The starting design is a 66-residue helical minibinder that sits against Ribonuclease H, on a surface made of strands, loops and a neighbouring helical stretch.

Target sequence: MKTLKIFFDGSSHGNPGPSGIGIIVFDESGRVLDKFSRFIGFGTNNEAEYRALIEALRKAMQLGAEKVELYSDSELVVNQIRGVYSVKDEKLKRLHLKCVELLKNFKEYEISYVPRELNAEADRLANDAIMKHLEDMGR

Starting binder sequence: DREREYAIGILDREMSGFPEADRRRLVRMMRGFDSDIPLAFIYVFIKSGAVKTPEEVEALIRMLAQ

This is the structural model for those sequences.
Amino acid sequence: MKTLKIFFDGSSHGNPGPSGIGIIVFDESGRVLDKFSRFIGFGTNNEAEYRALIEALRKAMQLGAEKVELYSDSELVVNQIRGVYSVKDEKLKRLHLKCVELLKNFKEYEISYVPRELNAEADRLANDAIMKHLEDMGR
Amino acid sequence: DREREYAIGILDREMSGFPEADRRRLVRMMRGFDSDIPLAFIYVFIKSGAVKTPEEVEALIRMLAQ
């Protein structure tokens, strides 16, 4: 079974503010298959986290994963995807529903919390995308 | 850097059931990485139970160092 392990992070400078996402894709042996980031416009931290999850799932589908293991430093997102916490915010409900629909494309999935310090590269990618966008605007 | 040291501290705590000499040796090996990426991978292997003993953790570190 093709399994991918994916760390993702969304960041917002100001909450709400300029926002970015960062994603790192590993195979089962620990080899990095892809690292990418994107400026995603304006929003809250939680919105950026969900948008990072959406892009992580799309990448996993593109790579033909049958199982995806997802790692996030957002306890809110992890617990909302697991169904432990309800989703009350209307923007988050739409993003959450999108994630649930995408997850149906995998034979198996897991989502787990990791401490922020162990998600540092995904965080760096997200912040770098924001900073690069802001530099480009200032030129 | 400081963030890498915090990550290693978390990993050290996850290995609290290991003999102290093994923990110290493994922490020294982890400090040899020049990025956070291998540390994140080691963490998920320990938390999932895919590696359980000091010997298994050492083997994982050596594999990731190649």

Binder helix 3 supplies most of the interface. It lies across the target's strand residues Lys5, Phe7, Phe26 and Tyr71, and reaches a hydrophobic patch formed by target Val114, Pro115 and Leu118. Binder helix 1 rests on target Pro115, Glu117, Leu118 and Ala120, while helix 4 meets the target loop around Gly30. All structures and outcomes described here are computed predictions, and none comes from an experiment. Each round makes a substitution in the template, meaning the best design so far, and is judged against it.

Round 1 makes Ala7Val in binder helix 1, where the alanine nestles against target Glu117 and Leu118. The variant ranks worse. It has no reliably predicted placement on the target, so the valine's contacts are unknown. One plausible reading is that a space suited to a methyl group cannot easily take a branched side chain.

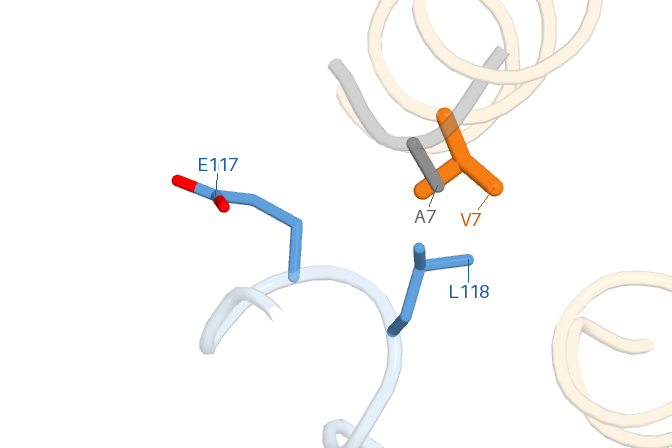
Ala7Val beside target Glu117 and Leu118, with the old side chain in gray, the new one in orange and target residues in blue. Here and below, any dashes link polar atoms that lie close in one sampled model; the text counts only contacts that most of the models share.

Round 2 tests Tyr43Val in helix 3. The tyrosine covers the target's Val114, Pro115 and Leu118. Predicted affinity decreases sharply, and the bound arrangement becomes uncertain. Valine is hydrophobic but much shorter than tyrosine, so it probably cannot span the patch as the ring does.

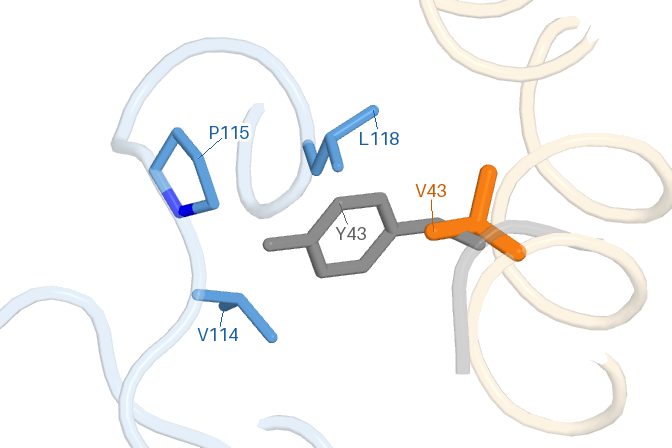
Binder Tyr43Val with target Val114, Pro115 and Leu118.

In round 3, Ile10Lys replaces a helix 1 side chain that leans on target Pro115, Glu117 and Leu118. The predicted effect is negative, with no dependable model of the complex. Although lysine could in principle pair with the glutamate, putting a charge beside proline and leucine likely costs more than such a pairing would return.

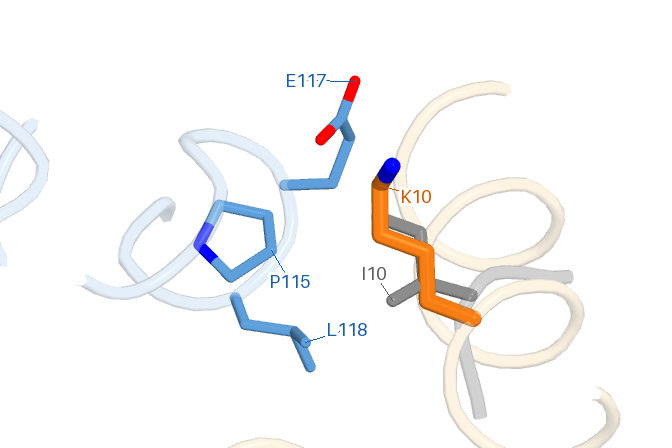
The Ile10Lys site and target Pro115, Glu117 and Leu118.

Round 4 brings Tyr43Met, again exchanging the ring that lies over target Val114, Pro115 and Leu118. This variant ranks far worse and cannot be placed with confidence. Methionine reaches farther than valine, which suggests that hydrophobic length is not enough and that the patch favors a broad, rigid surface.

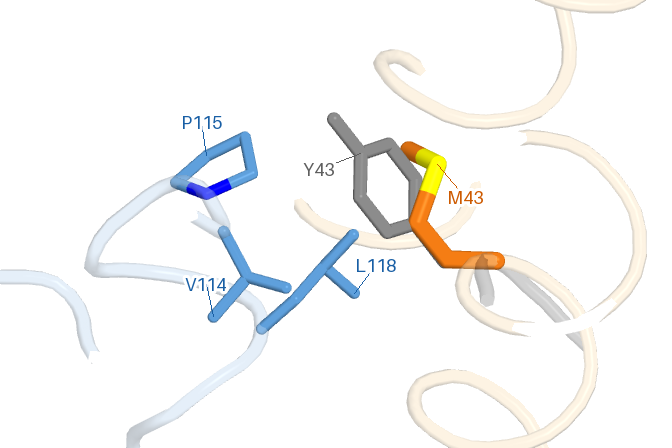
Tyr43Met shown against target Val114, Pro115 and Leu118.

Round 5 moves to helix 4 with Met63Arg, where the methionine only grazes target Ser29. The substitution is expected to enhance affinity, and it enters the template. Arginine settles against Ser29 and forms a hydrogen bond to its backbone. Loops often leave backbone carbonyls exposed, and a long side chain tipped with hydrogen bond donors seems well suited to this one.

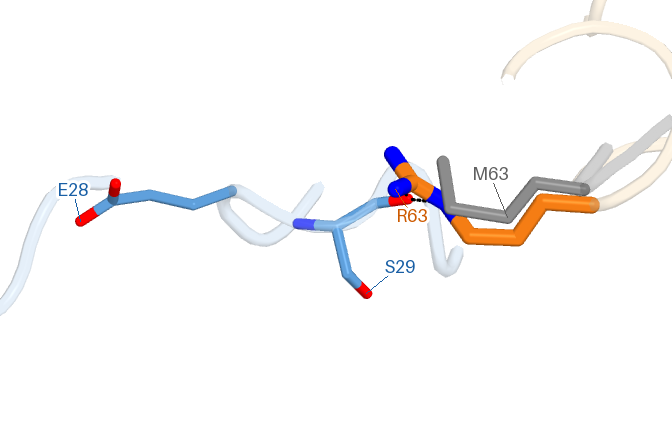
Binder Met63Arg near target Glu28 and Ser29.

Round 6 applies Arg63Phe to the arginine that now touches target Ser29 and bonds to its backbone. The variant is predicted to bind far worse, and no trustworthy bound structure emerges. Phenylalanine cannot donate that hydrogen bond, and its stiff, nonpolar ring is presumably a poor match for a polar loop.

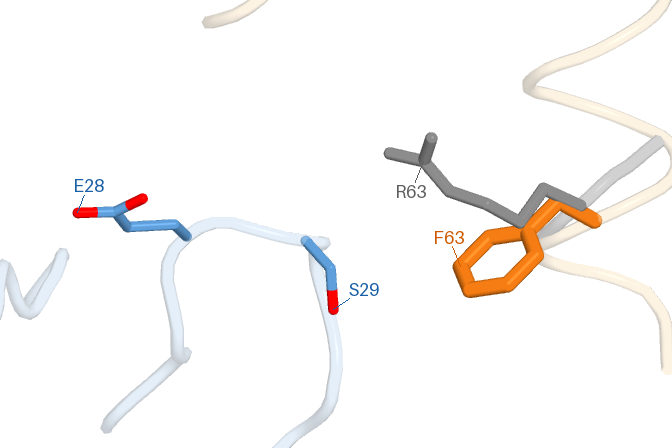
Arg63Phe alongside target Glu28 and Ser29.

Round 7 introduces Tyr43Trp at the binder's contact with target Val114, Pro115 and Leu118. Predicted affinity decreases. Tryptophan touches the same residues, but elsewhere the salt bridge between binder Asp36 and target Arg124 disappears. The larger ring may shift how helix 3 sits, though the missing bridge could be a symptom of that shift and need not cause the decline.

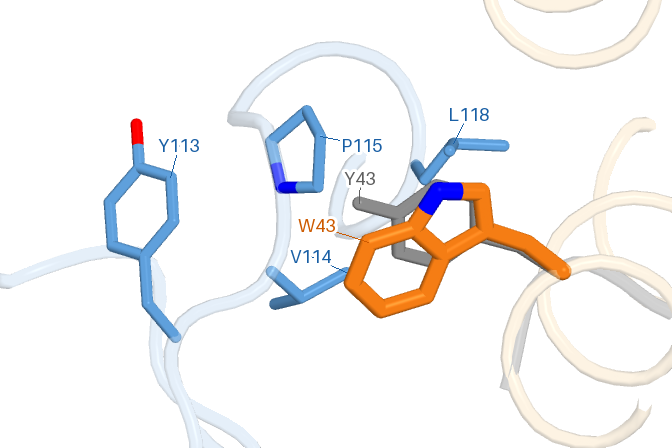
Tyr43Trp with target Tyr113, Val114, Pro115 and Leu118.

In round 8 the substitution is Ala40Asn, at a helix 3 alanine that faces target Phe7. The design ranks worse. Asparagine touches target Phe26 and Leu118 as well as Phe7, and binder Asp36 again loses its bridge to target Arg124. The added contact probably comes at a price, since a polar amide is crowded among hydrophobic side chains that offer it no good hydrogen bond partner.

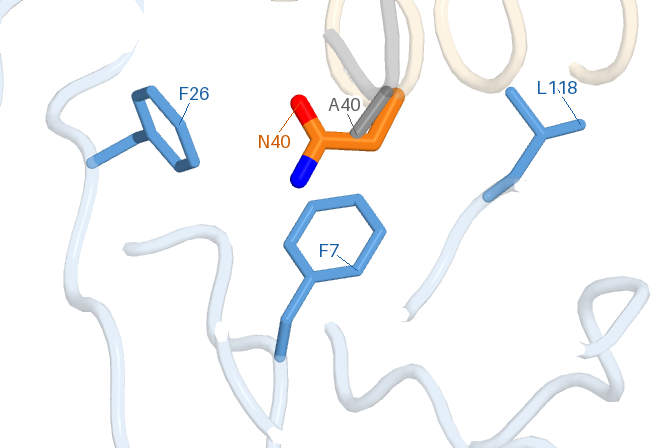
Ala40Asn among target Phe7, Phe26 and Leu118.

Round 9 examines Asp36Leu in helix 3. The aspartate rests on target Ala120 and makes the salt bridge to target Arg124. The predicted effect is negative. Leucine only brushes target Glu117 and Ala120, the bridge is gone, and binder Ala7 loses contact with Glu117. The new side chain appears to find little to pack against, but this variant alone cannot show which change matters.

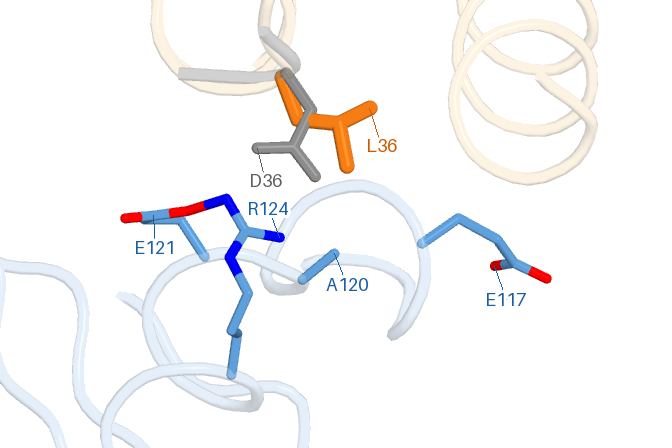
Binder Asp36Leu with target Glu117, Ala120, Glu121 and Arg124.

Round 10 makes Ile37Met at the next position, where isoleucine contacts target Phe26 and Glu121. Predicted affinity is essentially unchanged, so the template keeps isoleucine. Methionine retains those neighbours and extends to target Ile24 and Val32. The wider reach may be offset by the cost of holding a flexible side chain still.

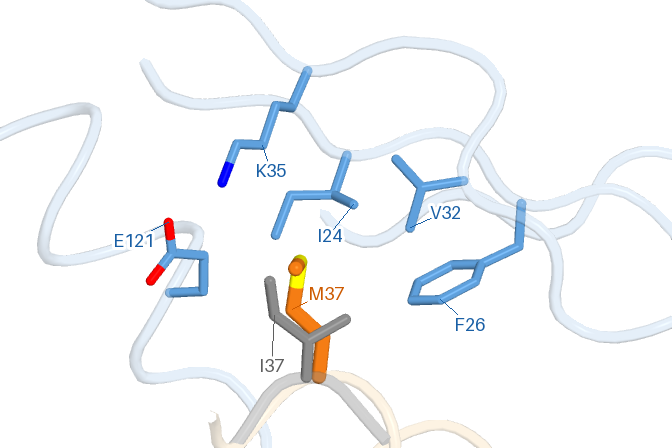
Ile37Met near target Ile24, Phe26, Val32, Lys35 and Glu121.

Round 11 tests Tyr43Phe, removing just the hydroxyl from the ring that covers target Val114, Pro115 and Leu118. The variant is predicted to bind worse. Phenylalanine keeps the same partners, so the contacts do not explain the result. The hydroxyl might suit a partly exposed edge of the patch, but that is conjecture.

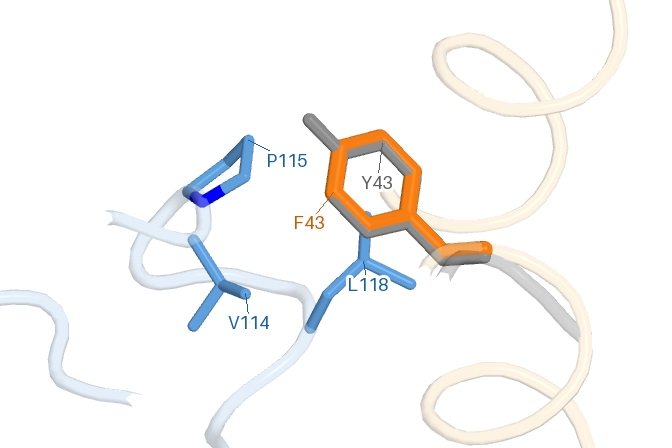
The Tyr43Phe site with target Val114, Pro115 and Leu118.

In round 12, Asp36Ile replaces the aspartate that touches target Ala120 and pairs with target Arg124. The ranking stays about level, and the template is retained. Isoleucine makes only glancing contact with target Glu117, Leu118 and Ala120, while binder Ala7 parts from Glu117. The salt bridge therefore looks dispensable. Leucine suffers the same losses, and the contacts leave the difference between the two unexplained.

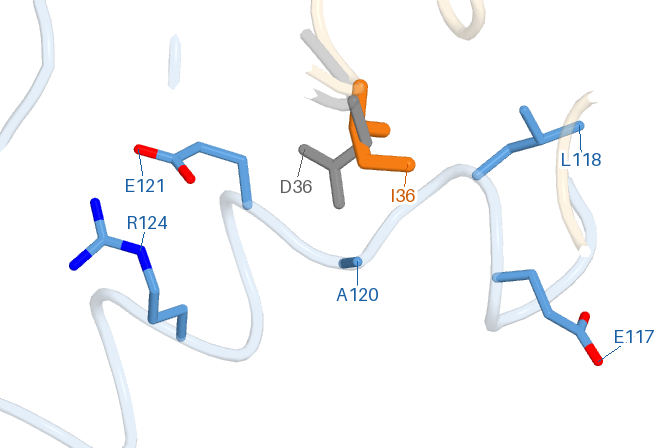
Asp36Ile beside target Glu117, Leu118, Ala120, Glu121 and Arg124.

Round 13 makes Asp36Gly, removing the side chain that meets target Ala120 and Arg124. Predicted affinity increases, and Gly36 joins Arg63 in the template. The glycine lightly touches target Glu121. Removing a negative charge near that glutamate, without adding the bulk of leucine or isoleucine, may let the helix sit more comfortably.

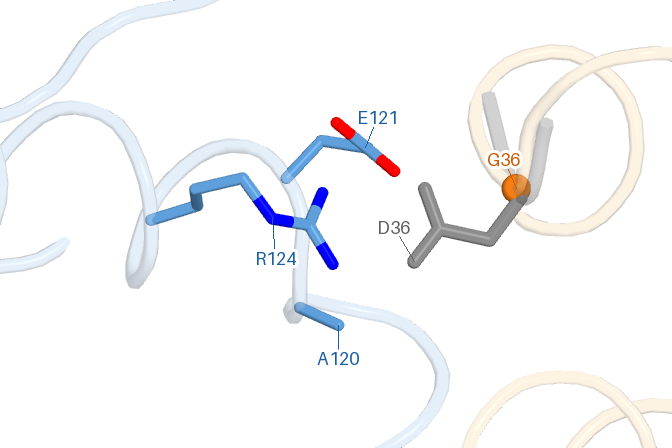
Binder Asp36Gly with target Ala120, Glu121 and Arg124.

Round 14 turns to Phe41His in helix 3. The phenylalanine lies against target Lys5 and Phe26 on the strands, and Ser29 and Gly30 in the loop. The predicted effect is strongly negative, leaving the binder's position unresolved. Histidine is also aromatic, but it is smaller and more polar, so this site probably depends on a full-sized nonpolar ring.

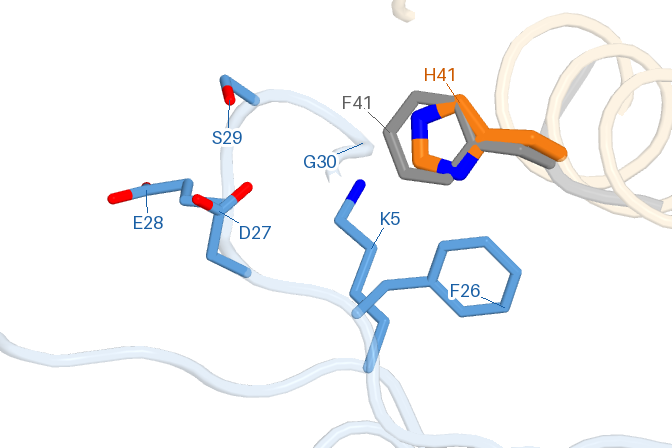
Phe41His with target Lys5, Phe26 and Asp27 through Gly30.

Round 15 tries Ile37Tyr, at the isoleucine lying against target Phe26 and Glu121. The substitution is expected to reduce affinity. Tyrosine keeps those contacts, adds target Ile24, Val32 and Lys35, and hydrogen bonds to the lysine. These gains do not account for the outcome. Perhaps the rigid ring is harder to accommodate than either isoleucine or methionine.

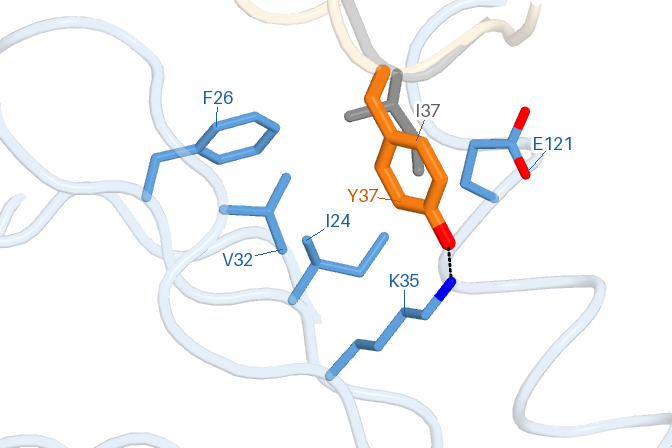
Ile37Tyr among target Ile24, Phe26, Val32, Lys35 and Glu121.

Round 16 makes Phe45Glu in helix 3, where the ring rests against target Lys5. The variant ranks far better and becomes the template. Glutamate forms a salt bridge with Lys5, and binder Ile37 gains contact with target Ile24. The likely explanation is that a position whose partner is a lysine is better served by an opposite charge than by a hydrophobic ring.

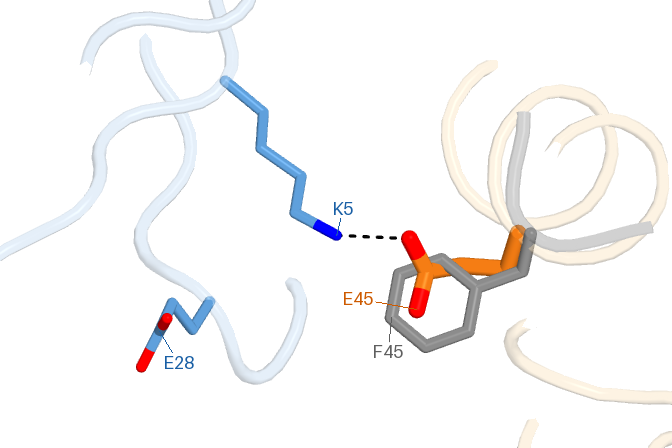
Binder Phe45Glu near target Lys5 and Glu28.

The best design overall is Asp36Gly + Phe45Glu + Met63Arg, which ranks far better than the start. Its interface is confidently predicted, and in this model the backbone of binder Gly36 forms a hydrogen bond to target Glu121.

Final binder sequence: DREREYAIGILDREMSGFPEADRRRLVRMMRGFDSGIPLAFIYVEIKSGAVKTPEEVEALIRRLAQ

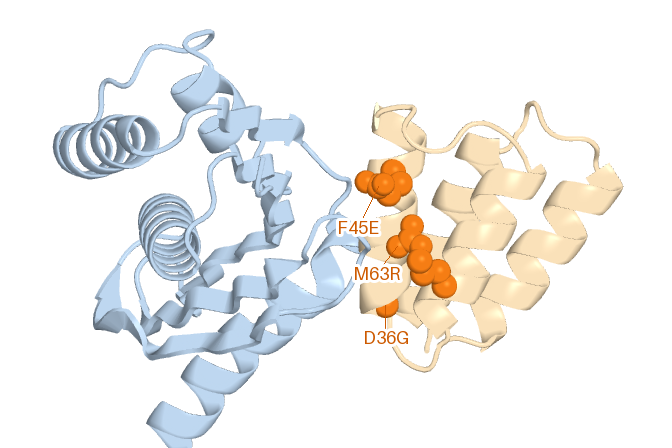
The whole final complex, with the target in pale blue, the binder in pale orange and the side chains that differ from the start as orange spheres.

For this target, the predictions favor a closely fitted hydrophobic centre on binder helix 3. Position 43 does best with tyrosine over target Val114, Pro115 and Leu118: phenylalanine and tryptophan rank worse, and valine and methionine far worse. Binder position 41 strongly prefers phenylalanine to histidine, while position 37 accepts an aliphatic side chain, either isoleucine or methionine. Small alanines are favored at binder positions 7 and 40, and a hydrophobic isoleucine at position 10. Binder Glu3, Tyr6, Val44 and Leu64 also touch the target, but their preferences remain untested.

Around that centre, the predictions favor matching the target's polar groups, with glutamate at binder position 45 for target Lys5, arginine at 63 for the backbone of target Ser29, and glycine at 36 beside target Glu121. They argue against polar or charged side chains in the hydrophobic centre, extra bulk at the alanine sites, and phenylalanine at binder positions 45 and 63. They also caution against choosing a side chain simply because it touches more of the target, since Ala40Asn and Ile37Tyr both extend their contacts and are both predicted to bind worse.